The target is a bacterial polyketide cyclase/dehydrase.

Target sequence: MSKVSMSTRIDASANQVWKVLSDFNGIPVFVDAFEKSTMEGLGVGAVRSLTLKSGGPPIVEKLERIDELAKTLSYSIVTSPLPLKDYFSTVEVIDLGSGQCEVKWYSTFEPKDVPEAEAVKIVEGVYTGGFEGLKKLFGAKLLK

Starting antibody Fv, numbered sequentially along each chain: VH: EVQLVESGGGLVQPGKSLKLSCEASGFTFSNANMHWVRQAPGRGLESVAYIKYDGSEKKYADAVKGRFTVSRDNAKNLLFLQMNILKSEDTAMYYCAREERFVLYWGQGTMVTVSS VL: DIQMTQSPSSLPASLGDRVTINCQASQDISIFLNWYQQKPGKAPKLLIYYAKKLADGVPSRFSGSGSGRDSSFTISSLESEDIGSYYCQQSDDWPYTFGPGTKLEIK

Backbone model:
């Protein structure tokens, strides 16, 4: 079982960041690799289909859990061109006070036809890109 | 294609009632939070009412609270605004709007004129 | 309620000009700011969301910037089809509130 766990600080409140992250179909807003997302269903069990800017088959993912109070959301891969199987991921937003929060993004998975190190690098690259996208979206707050 | 078609506007005397309707198509209506927004002639835009996708939560602008009621029929893809005790300051174009990702997508509006 | 202000209220400009409209909120609204265009007799049309994201099908000459309390909207090179009124709108908290509008005219 391979694991990735990463976190970053965002210069916006936990509630404000959660508004963006809790929109399961809205991930292309901050993950630049995705051109668009389409979704079937509502809430737990909803399935999003992510079109890559690079082309090729979409990444199809299912919403497995959402907890508005804890600000956590979990999802799994249904089908994907990525060399991963049994992928299960969680995003969590933690209030740090003073208009800041921490976003944790962590997963478990198995490599599919690639070394573990390659699969881990792919997942880390996605999370790094997503964190960079969130920082770009919310921006650094100006000094007051 | 996404469409929102408002109806039920018209000329009405102060103190009377009017019911607006909005027919939605081209999207899953029961997944969308819906809004009513108005624009008085030559003036800016003002939120009137909000209703959650399942109808479980409703919010109103202070100016209409107690007089207006928003409702929806998800089986028929209809949004409604019941307007009671109409005043001249309620004269406006009334827009139906769907919310997606905290953004409003608007119908073409229906004009309500409250005049004696 | 979150009060929105907008400047200028009227903006005469020439074709090809760079045009900027400013918007201020009475409190920190983060990125939850939209820009709409309204042509005479028409419903508002989304141009910019999340303060700076371009809506689908909107020409790249339109852009938005800012966050927190101060945002701006820019047309890099004005075209005749850009005549109309422009509104900023906050969606951070109910009621969603709008700026008073900017009327863009070709002089």
């Amino acid at each position: 079982m391979s694991k990735v766990s990463m976190s970053t600080r965002i210069d916006a409140s936990a509630n404000q960041v959660w508004k963006v992250l809790s929109d399961f179909n809205g991930i292309p807003v901050f993950v630049d690799a995705f051109e668009k997302s389409t979704m079937e269903g509502l809430g737990v069990g909803a399935v999003r289909s992510l079109t890559l800017k690079s082309g090729g088959p979409p990444i199809v993912e299912k919403l497995e859990r959402i907890d508005e109070l804890a600000k956590t959301l979990s999802y799994s891969i249904v089908t994907s061109p990525l060399p991963l199987k049994d992928y299960f991921s969680t995003v969590e937003v933690i209030d740090l006070g003073s208009g800041q929060c921490e976003v944790k993004w962590y997963s478990t998975f198995e490599p599919k036809d690639v070394p573990e190190a390659e699969a881990v690098k792919i997942v880390e690259g996605v999370y790094t890109g997503g964190f960079e996208g969130l920082k770009k979206l919310f921006g650094a707050k100006l000094l007051k | 294609e996404v469409q929102l078609v408002e109806s039920g506007g018209g000329l009405v005397q102060p103190g009377k009632s009017l019911k607006l309707s909005c027919e939605a198509s081209g999207f899953t209506f029961s997944n969308a939070n819906m809004h009513w927004v108005r624009q008085a002639p030559g003036r800016g835009l003002e939120s009137v009412a909000y209703i959650k996708y399942d109808g479980s939560e409703k919010k109103y602008a202070d100016a209409v609270k107690g007089r207006f009621t928003v409702s929806r029929d998800n089986a028929k893809n209809l949004l409604f605004l019941q307007m009671n005790i109409l005043k001249s300051e309620d004269t406006a174009m009334y827009y139906c709007a769907r919310e997606e990702r905290f953004v409003l997508y608007w119908g073409q509006g229906t004009m309500v004129t409250v005049s004696s | 309620d979150i009060q929105m202000t907008q400047s200028p209220s009227s903006l005469p400009a020439s074709l090809g000009d760079r045009v900027t409209i400013n918007c201020q909120a009475s409190q920190d609204i983060s990125i939850f700011l939209n820009w709409y265009q309204q042509k005479p007799g028409k419903a508002p049309k989304l141009l910019i969301y999340y303060a700076k994201k371009l809506a689908d099908g909107v020409p790249s000459r339109f852009s938005g910037s800012g966050s927190g309390r101060d945002s701006s909207f820019t047309i890099s090179s004005l075209e005749s089809e850009d005549i109309g009124s422009y509104y900023c709108q906050q969606s951070d908290d109910w009621p969603y509130t709008f700026g008073p509008g900017t009327k863009l005219e070709i002089k």

All structures and effects on binding were computed by prediction, and none was measured.

The first variant changed heavy Arg101 to His and heavy Phe102 to Tyr, both in CDR-H3, and was predicted to bind more strongly than the starting design. Arg101 had formed a salt bridge with target Asp23 and a hydrogen bond to the target Asn25 backbone. Histidine hydrogen-bonded to Asp23 and lay against both residues. Tyr102 kept phenylalanine's contact with target Lys19 and added a hydrogen bond to its backbone, plausibly through the new hydroxyl. Although light Asp92 lost its salt bridge to that lysine, both mutations were carried forward as the baseline.

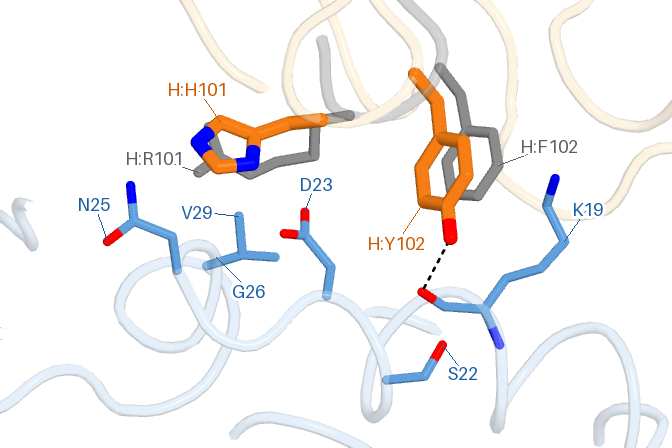
Heavy Arg101 to His and Phe102 to Tyr near target Lys19, Asp23 and Asn25, with old side chains gray, new ones orange and target residues blue. These views use one predicted model apiece and draw its polar contacts as dashes; some don't hold up in repeat predictions, and the text doesn't count them.

The next variant changed light Lys52 to Arg (CDR-L2) and light Asp92 to Tyr (CDR-L3), and it was a better predicted binder than the baseline. Arginine preserved the hydrogen bond to the target Lys136 backbone and also reached target Ala140. Tyr92 retained a main-chain hydrogen bond to target Lys19 and settled against target Gln16, which gained a hydrogen bond from light Asp28. With its salt bridge already gone, the aspartate at 92 may have been cheap to replace. This variant became the baseline.

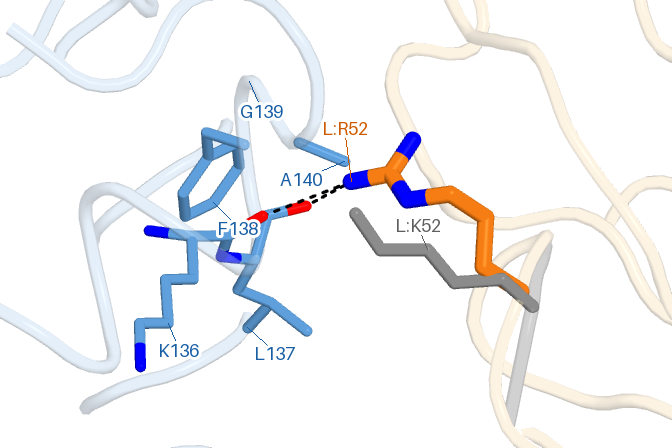
Light Lys52 to Arg beside target Lys136 and Ala140.

For heavy His101 to Tyr with light Arg52 to Val, the result was far poorer predicted binding. The complex could not be modelled reliably, so the new contacts were unknown. Tyrosine may have been too bulky for the site beside target Asp23, and valine had no side-chain donor for the target Lys136 backbone.

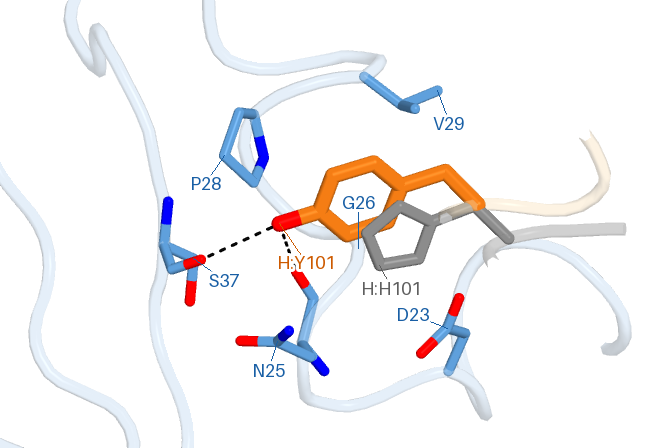
Heavy His101 to Tyr near target Asp23, Asn25 and Gly26.

Mutating heavy Asn31 to Leu (CDR-H1) and light Tyr92 to Trp left a weaker predicted binder than the baseline. Leucine touched target Leu42, as asparagine had. Tryptophan kept tyrosine's interactions and spread onto target Asn15 and Lys19, while heavy His101 gained contact with target Gly26. These added contacts did not explain the decline.

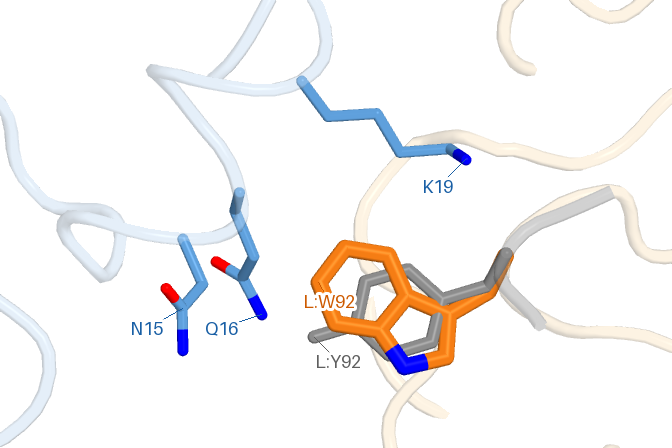
Light Tyr92 to Trp beside target Asn15, Gln16 and Lys19.

Changing heavy His101 to Asp and heavy Tyr102 to Asp pushed predicted binding sharply downward. The antibody adopted a different pose. Asp101 left target Asp23 and Asn25 for a salt bridge with target Lys19, while Asp102 paired with target Lys141 and hydrogen-bonded to target Gln16. Repulsion from Asp23 may have disfavored the original arrangement, and the new charge pairs did not compensate.

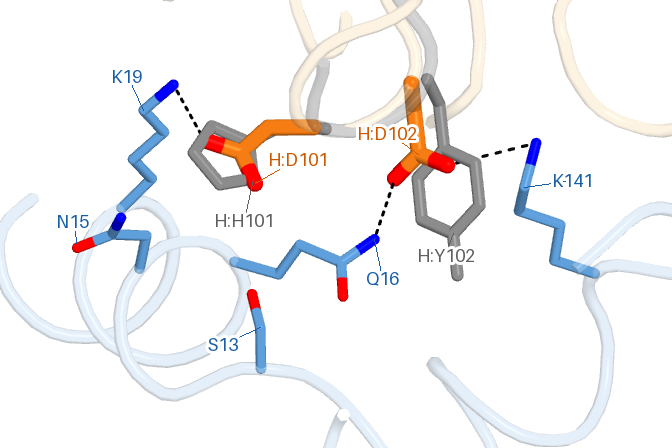
Heavy His101 to Asp and Tyr102 to Asp near target Gln16, Lys19 and Lys141, with the old binder superimposed on the new pose.

Heavy His101 to Tyr, now paired with light Arg52 to Glu, rendered the antibody much less potent in predicted binding. No dependable placement emerged. Glutamate could not donate arginine's hydrogen bond to the target Lys136 backbone. Because both variants with Tyr101 also lacked Arg52, the tyrosine's own effect remained unresolved.

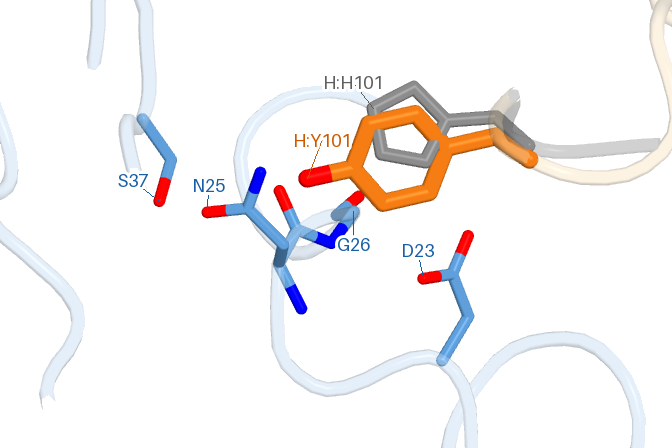
Heavy His101 to Tyr near target Asp23 and Asn25, superimposed on the earlier pose.

Between the baseline and a variant with light Ser30 to Leu (CDR-L1) and light Tyr50 to Ser (CDR-L2), the baseline was by far the better predicted binder. The variant's orientation was uncertain. Ser30 had rested against target Gln16, while Tyr50 had covered target Val20, Val29 and Leu137. A small, polar serine probably could not cover that hydrophobic patch, although Leu30 may also have contributed.

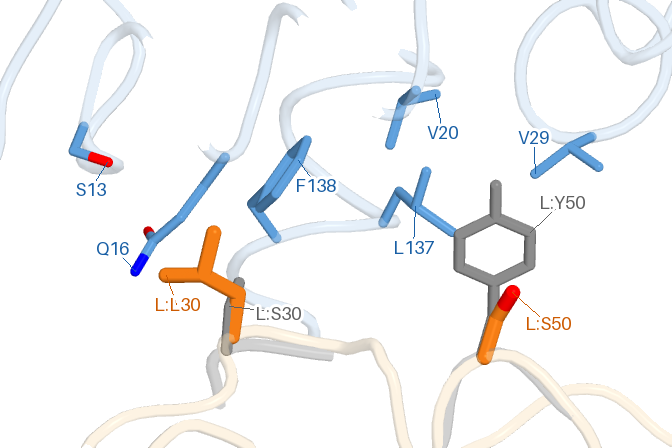
Light Ser30 to Leu and Tyr50 to Ser near target Gln16, Val20, Val29 and Leu137, superimposed on the earlier pose.

The outcome of heavy His101 to Leu with light Ile31 to Lys (CDR-L1) was much poorer predicted binding. There was no trustworthy model of the complex. Leucine could not hydrogen-bond to target Asp23, and lysine introduced a charge where isoleucine had nestled against the nonpolar target Leu137 and Phe138. Either could have been costly.

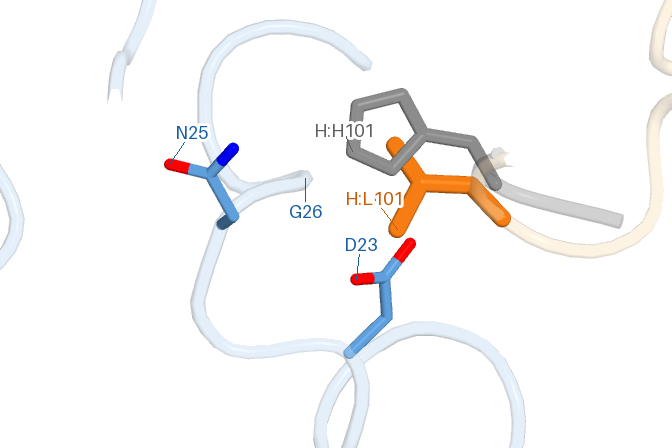
Heavy His101 to Leu near target Asp23, Asn25 and Gly26, superimposed on the earlier pose.

Introducing heavy Ala32 to Ser (CDR-H1) and light Ile31 to Ala gave a far weaker predicted binder, again without a reliable pose. Heavy Ala32 had made no consistent contact with the target. The likelier cause was therefore the shortening of light Ile31, which removed most of the side chain that met target Leu137 and Phe138.

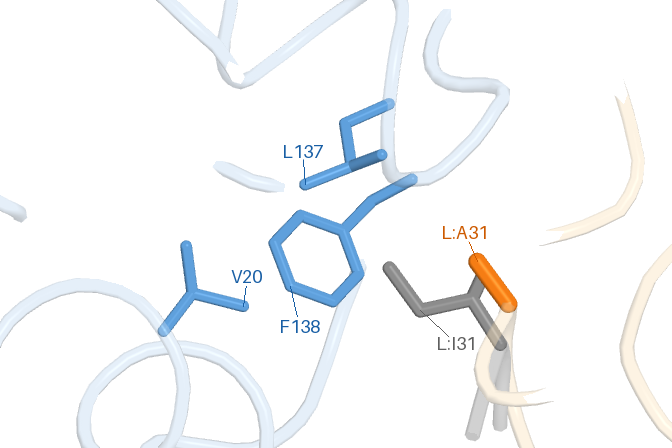
Light Ile31 to Ala near target Val20, Leu137 and Phe138.

Heavy Ser30 to Gly (CDR-H1) with heavy Tyr53 to Asn (CDR-H2) left predicted binding essentially where it was. Serine had only grazed target Leu42, and glycine made no lasting contact, while Asn53 still touched that leucine. Elsewhere, heavy Asn31 lost contact with Leu42, light Tyr92 left target Gln16, and heavy His101 reached target Gly26. This edge of the interface appeared tolerant, but the mutations were not kept.

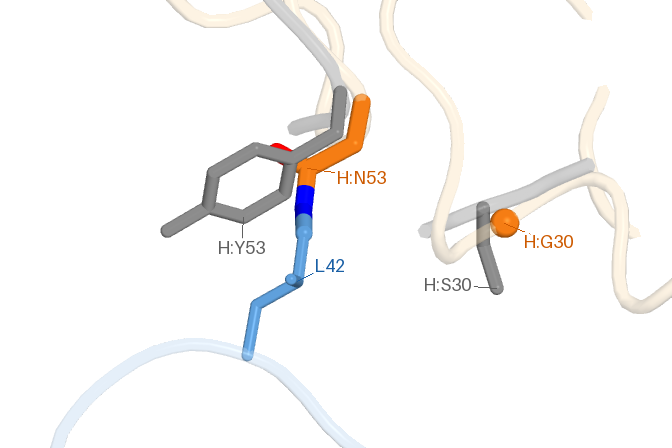
Heavy Ser30 to Gly and Tyr53 to Asn beside target Leu42.

Light Asp28 to Leu (CDR-L1) with light Arg52 to Tyr made the antibody far less potent in predicted binding. Leucine lost aspartate's hydrogen bond to target Gln16 and found no steady partner. Tyr52 lay against target Leu137 and Ala140 but gave up the bond to the target Lys136 backbone. A new hydrogen bond from heavy Asn31 to the target Gly41 backbone apparently could not offset these losses.

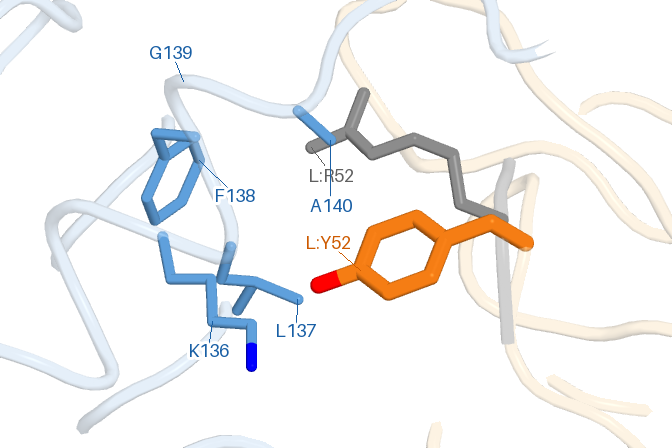
Light Arg52 to Tyr near target Lys136, Leu137 and Ala140.

With light Phe32 to Tyr (CDR-L1) and light Arg52 to Asn, the variant was a poorer predicted binder than the baseline. Tyr32 kept the ring's contacts with target Gln16, Lys19 and Val20 and added hydrogen bonds to the Gln16 and Val20 backbones. The shorter Asn52, however, lost the bond to target Lys136 and only brushed target Ala140. Light Lys53 also lost its bond to the target Val29 backbone, suggesting that a loosened CDR-L2 outweighed any gain.

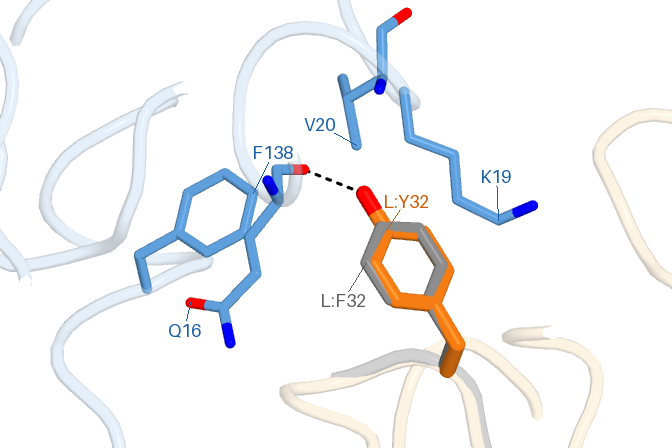
Light Phe32 to Tyr beside target Gln16, Lys19 and Val20.

Combining light Phe32 to Tyr with light Tyr50 to Val gave markedly poorer predicted binding. Tyr32 made the same backbone bonds, and Val50 still met target Val29 and Leu137, but neither lay against target Val20 any longer. Light Ser91 and Tyr92 lost their main-chain bonds to target Lys19. Heavy Tyr102 reached Val20 and light Lys53 formed a salt bridge with target Asp32, yet these gains seemed a poor substitute for the large ring at position 50.

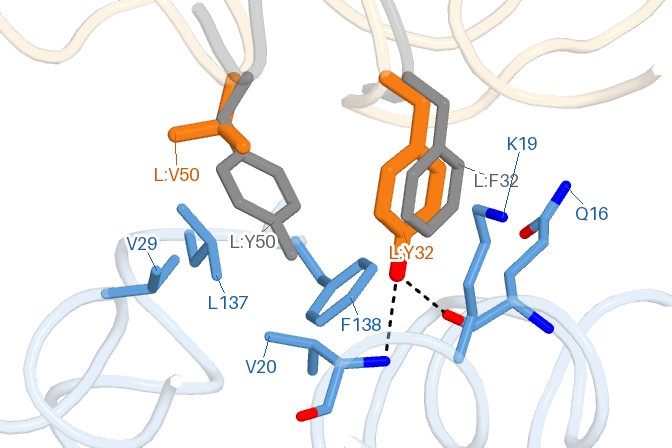
Light Phe32 to Tyr and Tyr50 to Val near target Gln16, Val20, Val29 and Leu137.

Substituting heavy Tyr102 to Ile and light Tyr92 to Asn produced a much weaker predicted binder. Isoleucine still touched target Lys19 but could not hydrogen-bond to its backbone. Asn92 lost its own bond to that lysine and only skimmed it and target Gln16. Heavy His101 also lay less closely against target Asp23, although light Phe32 gained contact with target Phe138. The two tyrosines had probably helped secure Lys19.

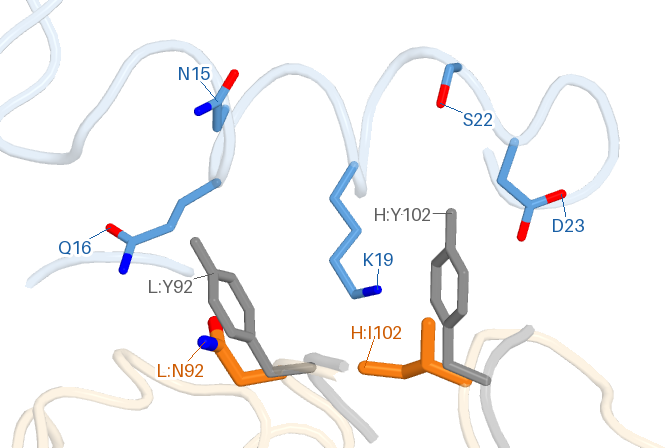
Heavy Tyr102 to Ile and light Tyr92 to Asn near target Gln16, Lys19 and Asp23.

Light Asp28 to Ser with light Tyr92 to Trp drove predicted binding steeply downward, and the pose was uncertain. Both original residues had engaged target Gln16. Trp92 had done less harm in the earlier variant that retained Asp28, hinting that the aspartate's hydrogen bond mattered.

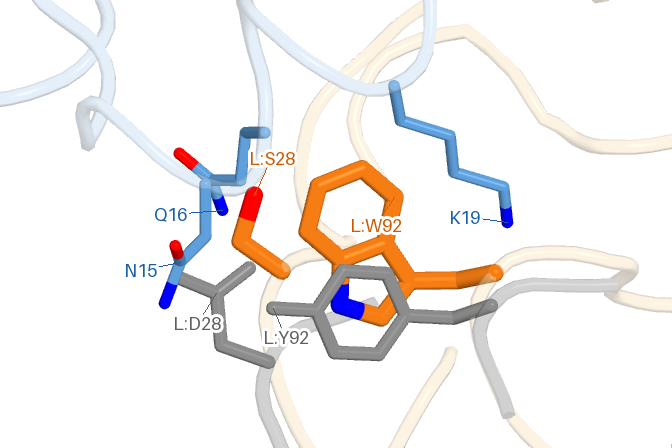
Light Tyr92 to Trp and Asp28 to Ser near target Asn15, Gln16 and Lys19.

Heavy Asn31 to His with light Ile31 to Ala left the antibody far less potent in predicted binding, with no credible placement on the target. Asn31 had touched target Leu42, and histidine's effect there could not be separated. All three variants that replaced light Ile31 had lost a reliable pose, pointing to its fit against target Leu137 and Phe138.

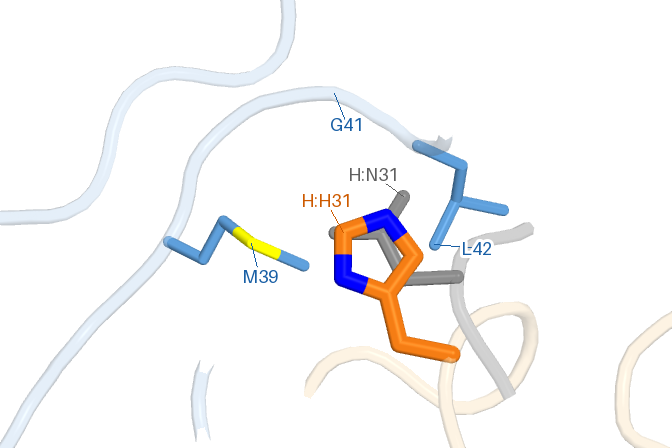
Heavy Asn31 to His near target Met39, Gly41 and Leu42.

The best design was the second variant, carrying heavy Arg101 to His, heavy Phe102 to Tyr, light Lys52 to Arg and light Asp92 to Tyr. Its interface was modelled with confidence, and it was predicted to bind far better than the starting design.

Final sequence: VH: EVQLVESGGGLVQPGKSLKLSCEASGFTFSNANMHWVRQAPGRGLESVAYIKYDGSEKKYADAVKGRFTVSRDNAKNLLFLQMNILKSEDTAMYYCAREEHYVLYWGQGTMVTVSS VL: DIQMTQSPSSLPASLGDRVTINCQASQDISIFLNWYQQKPGKAPKLLIYYARKLADGVPSRFSGSGSGRDSSFTISSLESEDIGSYYCQQSYDWPYTFGPGTKLEIK

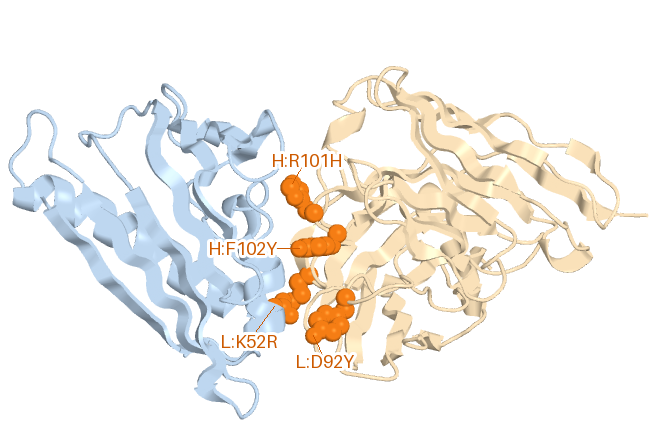
The whole final complex, with the target pale blue, the binder pale orange and side chains that differ from the start as orange spheres.

Because mutations came in pairs, preferences at single positions remained inferences. The predictions favored covering target Val20, Val29, Leu137 and Phe138 with substantial hydrophobic or aromatic side chains, supplied by light Ile31, Phe32 and Tyr50. They favored tyrosines at heavy 102 and light 92 around target Lys19, histidine at heavy 101 for target Asp23, and aspartate at light 28 for target Gln16. At light 52, they favored a long, positively charged donor reaching the target Lys136 backbone, with light Lys53 bonding similarly to target Val29. Heavy 30 and 53, near target Leu42, appeared permissive.

The predictions disfavored shrinking or charging the side chains over the hydrophobic patch, making CDR-H3 acidic, and trading these hydrogen bonds for bulk. Additional contacts alone did not ensure better predicted binding.